# Antibody replacements against a Bacillaceae calcium-binding protein

The antibody covers a loop-rich surface of a calcium-binding protein from Bacillaceae, where acidic side chains lie among aromatic and aliphatic ones. Every structure and binding outcome here is computed, and none has been measured.

Target sequence: MLNITKDLTDEFDIGRNWISIIQESVTFPFKAEVGDWQEWGSPVQEGDQVKVHRIDDFYDNLYGLIVNTRLGRKKYHLPLVDLEPIDLSKEQAAVIDDYKVWFSNR

Starting antibody Fv: VH: QVQLVQSGAEVKKPGASVKVSCKASGYSLTGYRIHWVRQAPGQGLEWMGWIIFKFDLKNYTQMFQGRVTMTRDTSISTAYMEVSRLRSDDTAVYYCAREDTQQSHPFAMDVWGKGTTVTVSS VL: QSALTQPPSASGSPGQSVTISCTGTSSDIGKYKYVSWYQQHPGKAPKLMIYEVSKRPSGVPDRFSGSKSGNTASLTVSGLQAEDEADYYCSSLVGRPQIVFGGGTKLTVL

Numbering runs sequentially along each chain. The antibody's CDR-H1, H2 and H3 loops gather around the target's stretch from Asp56 to Tyr63, while CDR-L3 reaches target Asp36 and Asp82. Each round is built on and compared with the baseline, the best design so far.

## Round 1: heavy-chain Glu99Asp + Phe107Tyr

What do a shorter acid and an added hydroxyl do in CDR-H3? The pair ranks far worse. In the baseline, Glu99 grazes target Asn61 and Phe107 rests against target Leu62. The variant cannot be placed reliably, so the cause is unresolved.

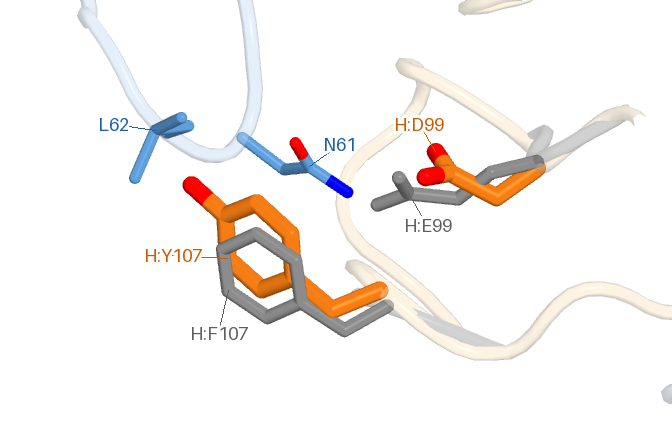
Heavy-chain Glu99Asp + Phe107Tyr is overlaid on the baseline pose by target Asn61 and Leu62, with old side chains gray, new ones orange and the target blue. In every panel, a dashed line is a polar contact in that particular model; the text goes by what most predictions agree on, which may be fewer bonds.

## Round 2: heavy-chain Ile52Leu + Thr101Ile

How do these aliphatic replacements in CDR-H2 and H3 fare? They rank about level, and the baseline stays. Leu52 keeps the contact with target Tyr63 and adds Asp60, while Ile101 trades hydrogen bonds to target Asn61 for contact with Phe58.

The pose shifts: heavy-chain Asp100 and Gln103 also lose their bonds to target Asn61, but heavy-chain Trp50, Leu57 and Lys58 gain interactions with target Tyr63, Ile66 and Glu39, respectively. Gains and losses may cancel.

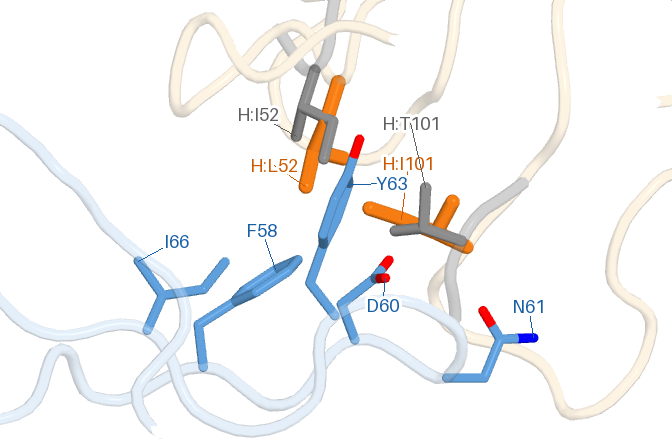
Heavy-chain Ile52Leu + Thr101Ile is shown with target Phe58, Asp60, Asn61, Tyr63 and Ile66.

## Round 3: heavy-chain Arg33Trp + Phe107Leu

What if CDR-H1 gains a ring and CDR-H3 loses one? Binding is predicted to weaken sharply, and no dependable pose emerges. Arg33 forms a salt bridge with target Asp60, hydrogen-bonds to Asn61 and, like heavy-chain Phe107, touches Leu62. Tryptophan cannot supply that charge, a plausible cost, though Leu107 may contribute.

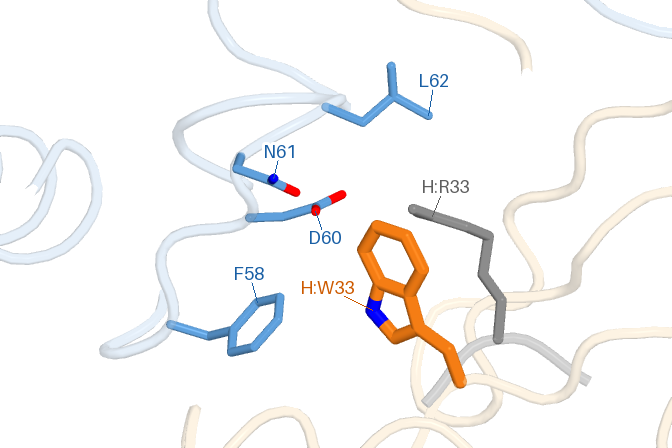
Heavy-chain Arg33Trp is shown with target Phe58, Asp60, Asn61 and Leu62.

## Round 4: heavy-chain Phe55Gly + light-chain Tyr51Gly

What happens when two aromatics become glycine? The calculation strongly disfavors this, leaving the pose uncertain. Phe55 in CDR-H2 lies against target Asp56, Phe58, Ile66 and His77, whereas framework Tyr51 has no steady contact. Emptying that patch is the likelier cause, although Tyr51 could support the antibody's fold.

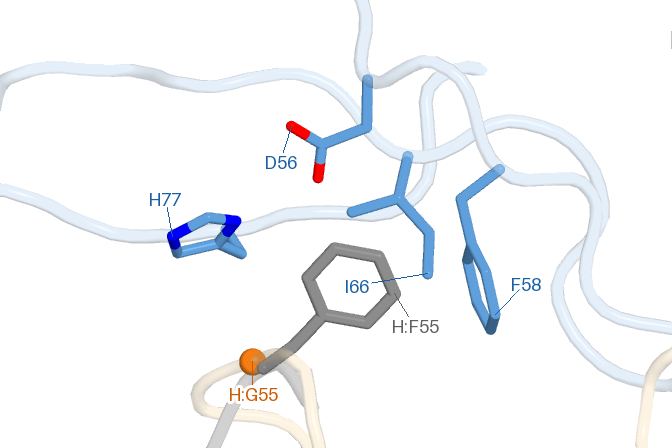
Heavy-chain Phe55Gly is shown with target Asp56, Phe58, Ile66 and His77.

## Round 5: heavy-chain Leu57Asp + light-chain Arg96Glu

Do acids suit CDR-H2 and L3? The variant comes out far behind in the prediction, with no settled pose. Arg96 pairs with target Asp82 and hydrogen-bonds to the Asp36 backbone, so glutamate may be repelled. Leu57 skims target Trp37, Tyr63, Ile66 and His77, largely nonpolar surroundings that may suit aspartate poorly.

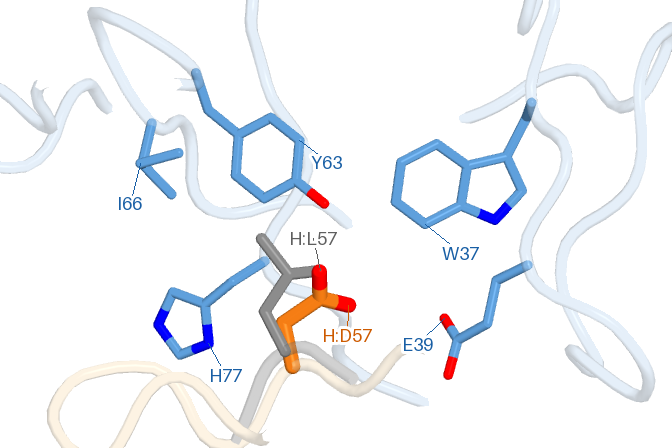
Heavy-chain Leu57Asp is overlaid on the baseline pose by target Trp37, Glu39, Tyr63, Ile66 and His77.

## Round 6: heavy-chain Asp100Ser + Thr101Ala

What does trimming these CDR-H3 neighbors do? It is predicted to diminish binding. Ser100 loses the backbone hydrogen bond to target Asn61. Ala101 keeps its backbone-to-backbone bond with Asn61 and touches target Phe58, but loses its other bond to Asn61. Heavy-chain Gln102 and Gln103 also lose bonds to target Tyr59 and Asn61, suggesting that the original side chains help position the loop.

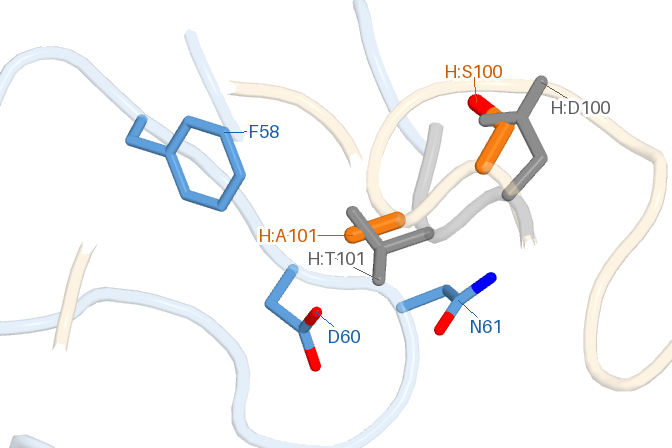
Heavy-chain Asp100Ser + Thr101Ala is shown with target Phe58, Asp60 and Asn61.

## Round 7: heavy-chain Thr101Ile + light-chain Arg96Val

How does isoleucine in CDR-H3 combine with valine in CDR-L3? The pair ranks much worse and cannot be positioned with confidence. Thr101 bonds to target Asn61 in the baseline, but Ile101 was tolerated in round 2 with a different partner. Suspicion therefore falls on Val96, which cannot form Arg96's salt bridge with target Asp82.

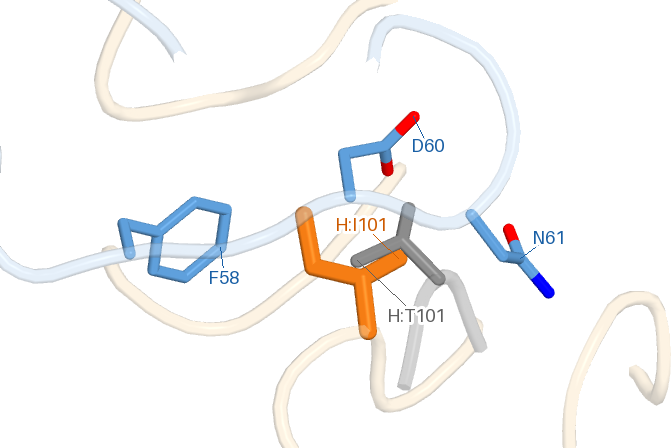
Heavy-chain Thr101Ile is shown with target Phe58, Asp60 and Asn61.

## Round 8: heavy-chain Lys54Tyr + light-chain Ser58Glu

What do a ring in CDR-H2 and an acid in CDR-L2 bring? They are heavily disfavored by the calculation, and the pose is unresolved. Lys54 leans on target Phe58, while Ser58 has no steady contact. Both replacements make the antibody more negative, which may suit this acidic surface badly.

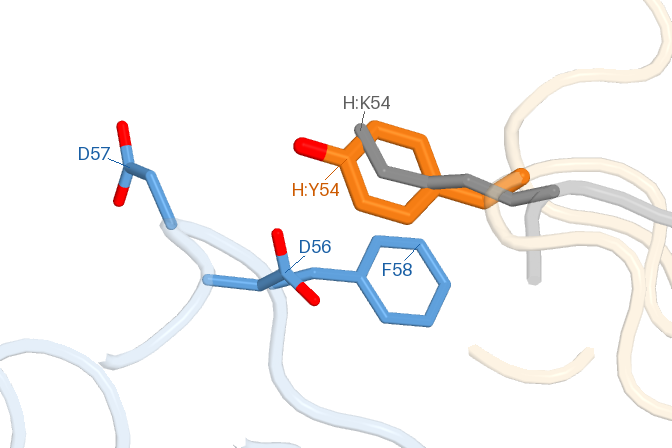
Heavy-chain Lys54Tyr is shown with target Asp56, Asp57 and Phe58.

## Round 9: heavy-chain Leu57Tyr + light-chain Pro97Lys

What follows from enlarging two residues with only glancing contacts? Predicted binding weakens greatly, without a trustworthy pose. Leu57 borders target Tyr63 and Ile66, and Pro97 in CDR-L3 brushes target Leu62 and Tyr63. A rigid ring may fit the first site poorly, or a charge the second.

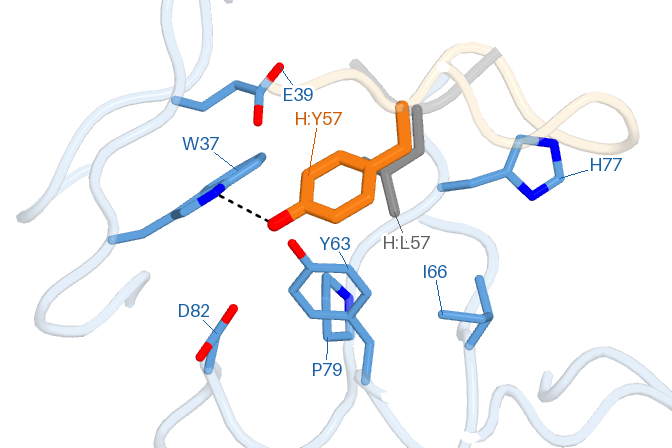
Heavy-chain Leu57Tyr is shown with target Trp37, Glu39, Tyr63, Ile66, His77, Pro79 and Asp82.

## Round 10: heavy-chain Phe55Ser + Ser104His

How do serine in CDR-H2 and histidine in CDR-H3 fare? They rank worse, and the placement is doubtful. Ser104 only grazes target Phe12, whereas Phe55 covers the patch around target Phe58 and Ile66. As with glycine, a small side chain probably leaves that patch unfilled, though His104 is not tested separately.

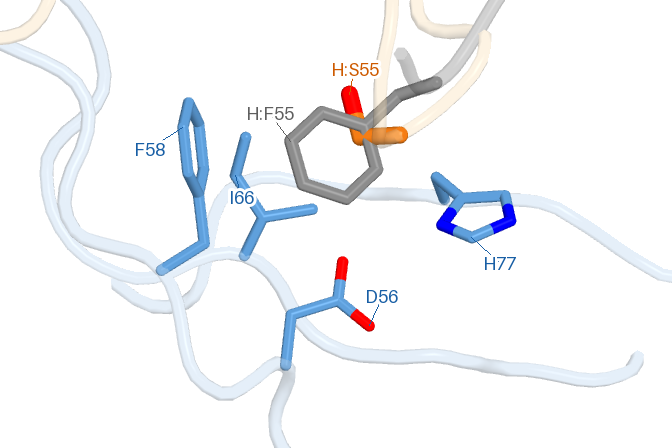
Heavy-chain Phe55Ser is shown with target Asp56, Phe58, Ile66 and His77.

## Round 11: heavy-chain Phe55Tyr + Asp110Met

What if position 55 gains a hydroxyl while CDR-H3 loses an acid? The variant comes out behind in the prediction. Tyr55 keeps phenylalanine's contacts and adds a hydrogen bond to target Asp56, and neither residue at 110 steadily touches the target. The contacts do not explain the decline.

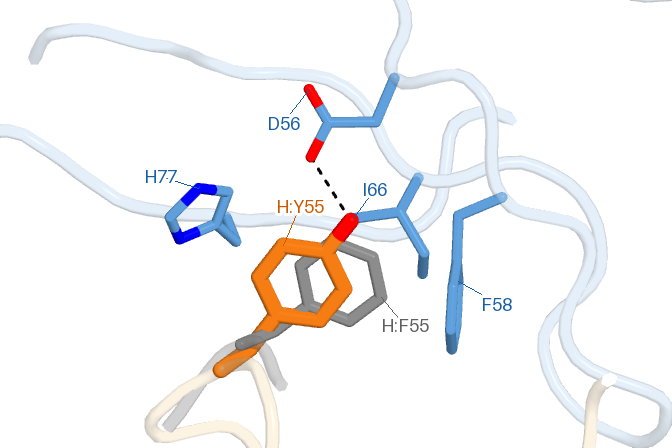
Heavy-chain Phe55Tyr is shown with target Asp56, Phe58, Ile66 and His77.

## Round 12: heavy-chain Leu57Met + light-chain Pro97Tyr

What do methionine in CDR-H2 and tyrosine in CDR-L3 do? They are predicted to strengthen binding, and both enter the baseline. Where leucine made glancing contacts, Met57 settles against target Tyr63, Ile66 and His77 and reaches Pro79. Tyr97 lies against target Leu62 and Tyr63, which proline only brushed.

A flexible nonpolar chain and a broad ring plausibly cover this hydrophobic surface more fully, but their shares of the gain cannot be separated.

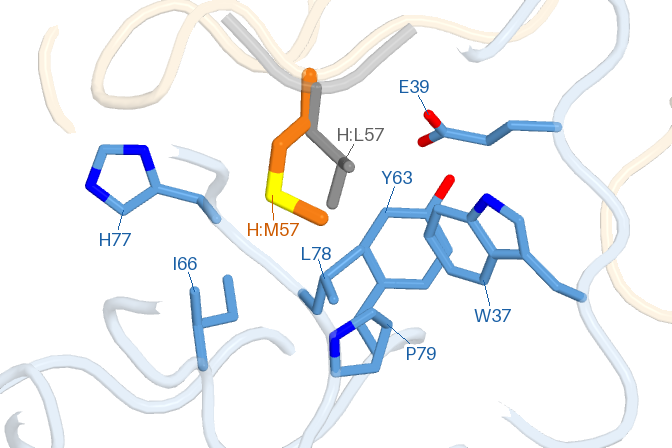
Heavy-chain Leu57Met is shown with target Trp37, Glu39, Tyr63, Ile66, His77, Leu78 and Pro79.

## Round 13: heavy-chain Ile52Asn + Met57Asn

How do amides serve at these CDR-H2 positions? The calculation disfavors them. Asn52 trades contact with target Tyr63 for a hydrogen bond to Asp60. Asn57 keeps target Tyr63 but gives up Ile66, His77 and Pro79. The new bond apparently does not repay the lost packing.

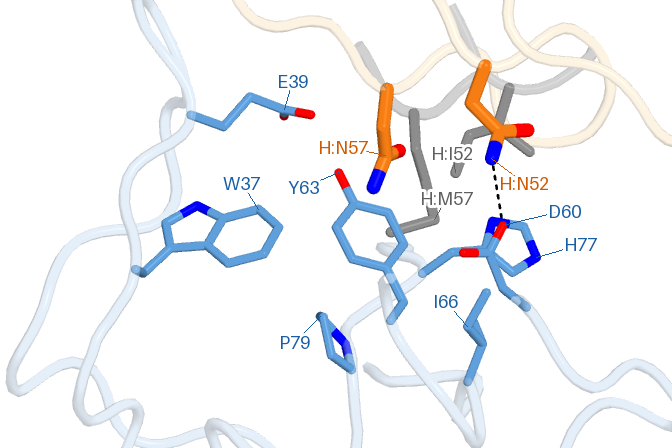
Heavy-chain Ile52Asn + Met57Asn is shown with target Trp37, Glu39, Asp60, Tyr63, Ile66, His77 and Pro79.

## Round 14: heavy-chain Thr30Ile + Pro106Ile

What does isoleucine do in CDR-H1 and H3? The pair is predicted to boost binding and joins the baseline. Position 30 has no steady target contact before or after, and Ile106 touches target Asn61 more lightly than proline did. The contacts leave the gain unexplained, though altered loop shape is possible.

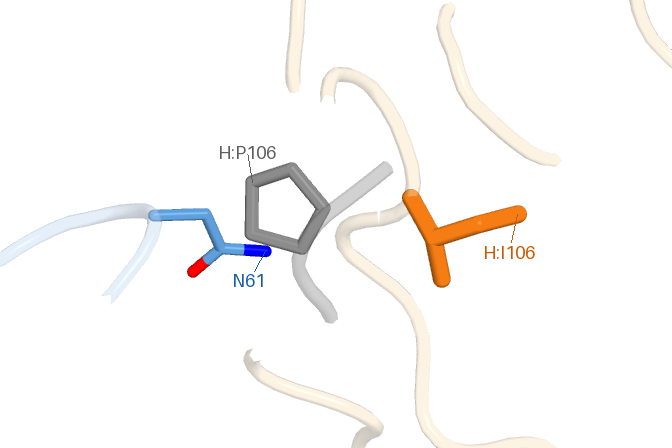
Heavy-chain Pro106Ile is shown with target Asn61.

## Round 15: heavy-chain Gln103Gly + light-chain Pro57Ala

What comes of smaller residues in CDR-H3 and L2? They rank worse. Gly103 retains the backbone hydrogen bond to target Asn61, and light-chain position 57 remains without steady contact. No lost contact accounts for this, but glycine might loosen CDR-H3.

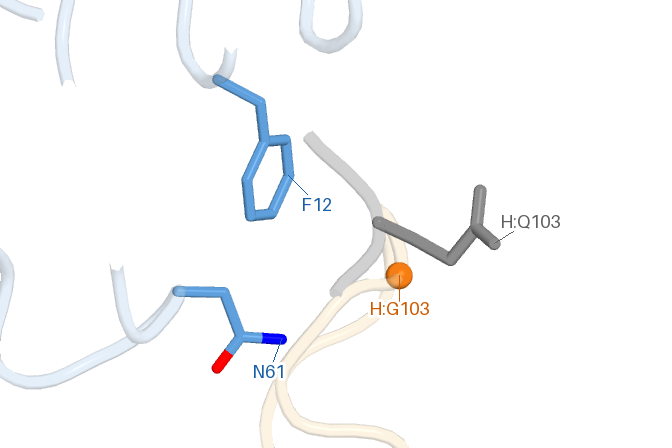
Heavy-chain Gln103Gly is shown with target Phe12 and Asn61.

## Round 16: heavy-chain Ala108Gly + light-chain Pro57Ala

What if Pro57Ala accompanies a glycine farther along CDR-H3? The prediction is essentially unchanged, so the baseline stays. Neither position steadily touches the target, before or after. Heavy-chain Phe107 gains contact with target Phe12 and Asn61, and light-chain Tyr34 with target Leu62, while heavy-chain Asp100 and Gln103 lose their bonds to target Asn61. This tolerance of Ala57 hints that Gly103 caused the previous decline.

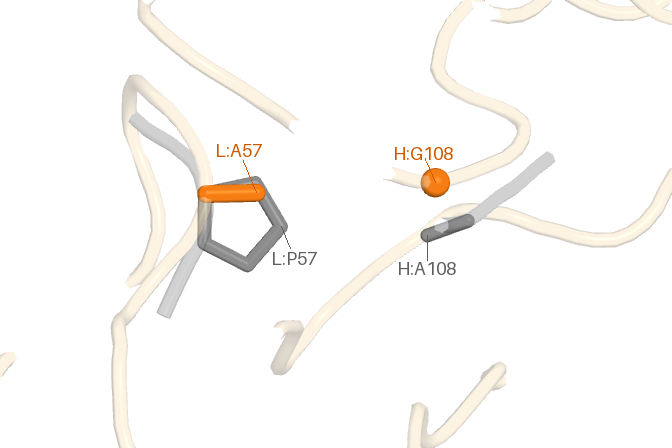
Heavy-chain Ala108Gly + light-chain Pro57Ala is shown, with no target residue near enough to draw.

## The final design

The best design comes from round 14 and carries heavy-chain Thr30Ile + Leu57Met + Pro106Ile with light-chain Pro97Tyr. It ranks far better than the start, and its predicted interface is moderately confident.

Final antibody Fv: VH: QVQLVQSGAEVKKPGASVKVSCKASGYSLIGYRIHWVRQAPGQGLEWMGWIIFKFDMKNYTQMFQGRVTMTRDTSISTAYMEVSRLRSDDTAVYYCAREDTQQSHIFAMDVWGKGTTVTVSS VL: QSALTQPPSASGSPGQSVTISCTGTSSDIGKYKYVSWYQQHPGKAPKLMIYEVSKRPSGVPDRFSGSKSGNTASLTVSGLQAEDEADYYCSSLVGRYQIVFGGGTKLTVL

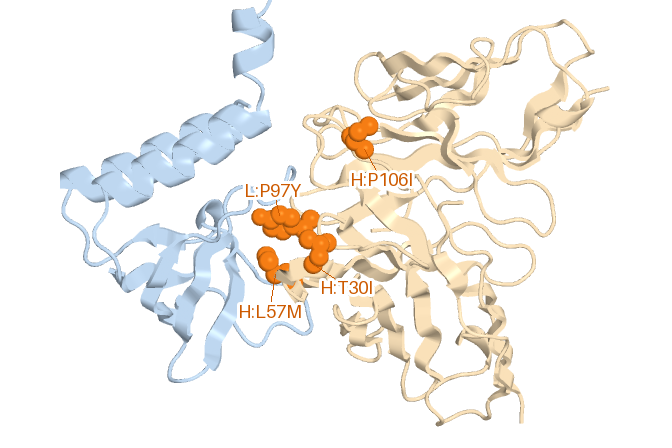
The final complex shows the target in pale blue, the antibody in pale orange and the replaced side chains as orange spheres.

## What this target wants from a binder

All replacements came in pairs, so preferences at single positions are inferences.

The predictions favor nonpolar coverage of target Phe58, Leu62, Tyr63, Ile66, His77 and Pro79. Phenylalanine at heavy-chain 55, flexible methionine at heavy-chain 57 and tyrosine at light-chain 97 provide it, supported by heavy-chain Trp50 and Ile52. In the final model, Tyr97 also hydrogen-bonds to target Asp82.

They favor positive charges facing the target's acids: heavy-chain Arg33 at Asp60, heavy-chain Lys54 at Asp56, and light-chain Arg96 at Asp36 and Asp82. They also favor keeping heavy-chain 100 to 103, whose backbone bonds to target Asn61, and retaining the isoleucines at heavy-chain 30 and 106, whose benefit remains unexplained.

The calculations advise against removing those positive charges, shrinking heavy-chain Phe55, putting polar residues at heavy-chain 57, or trimming the CDR-H3 segment beside target Asn61. An added hydrogen bond is not enough by itself to make a design rank better.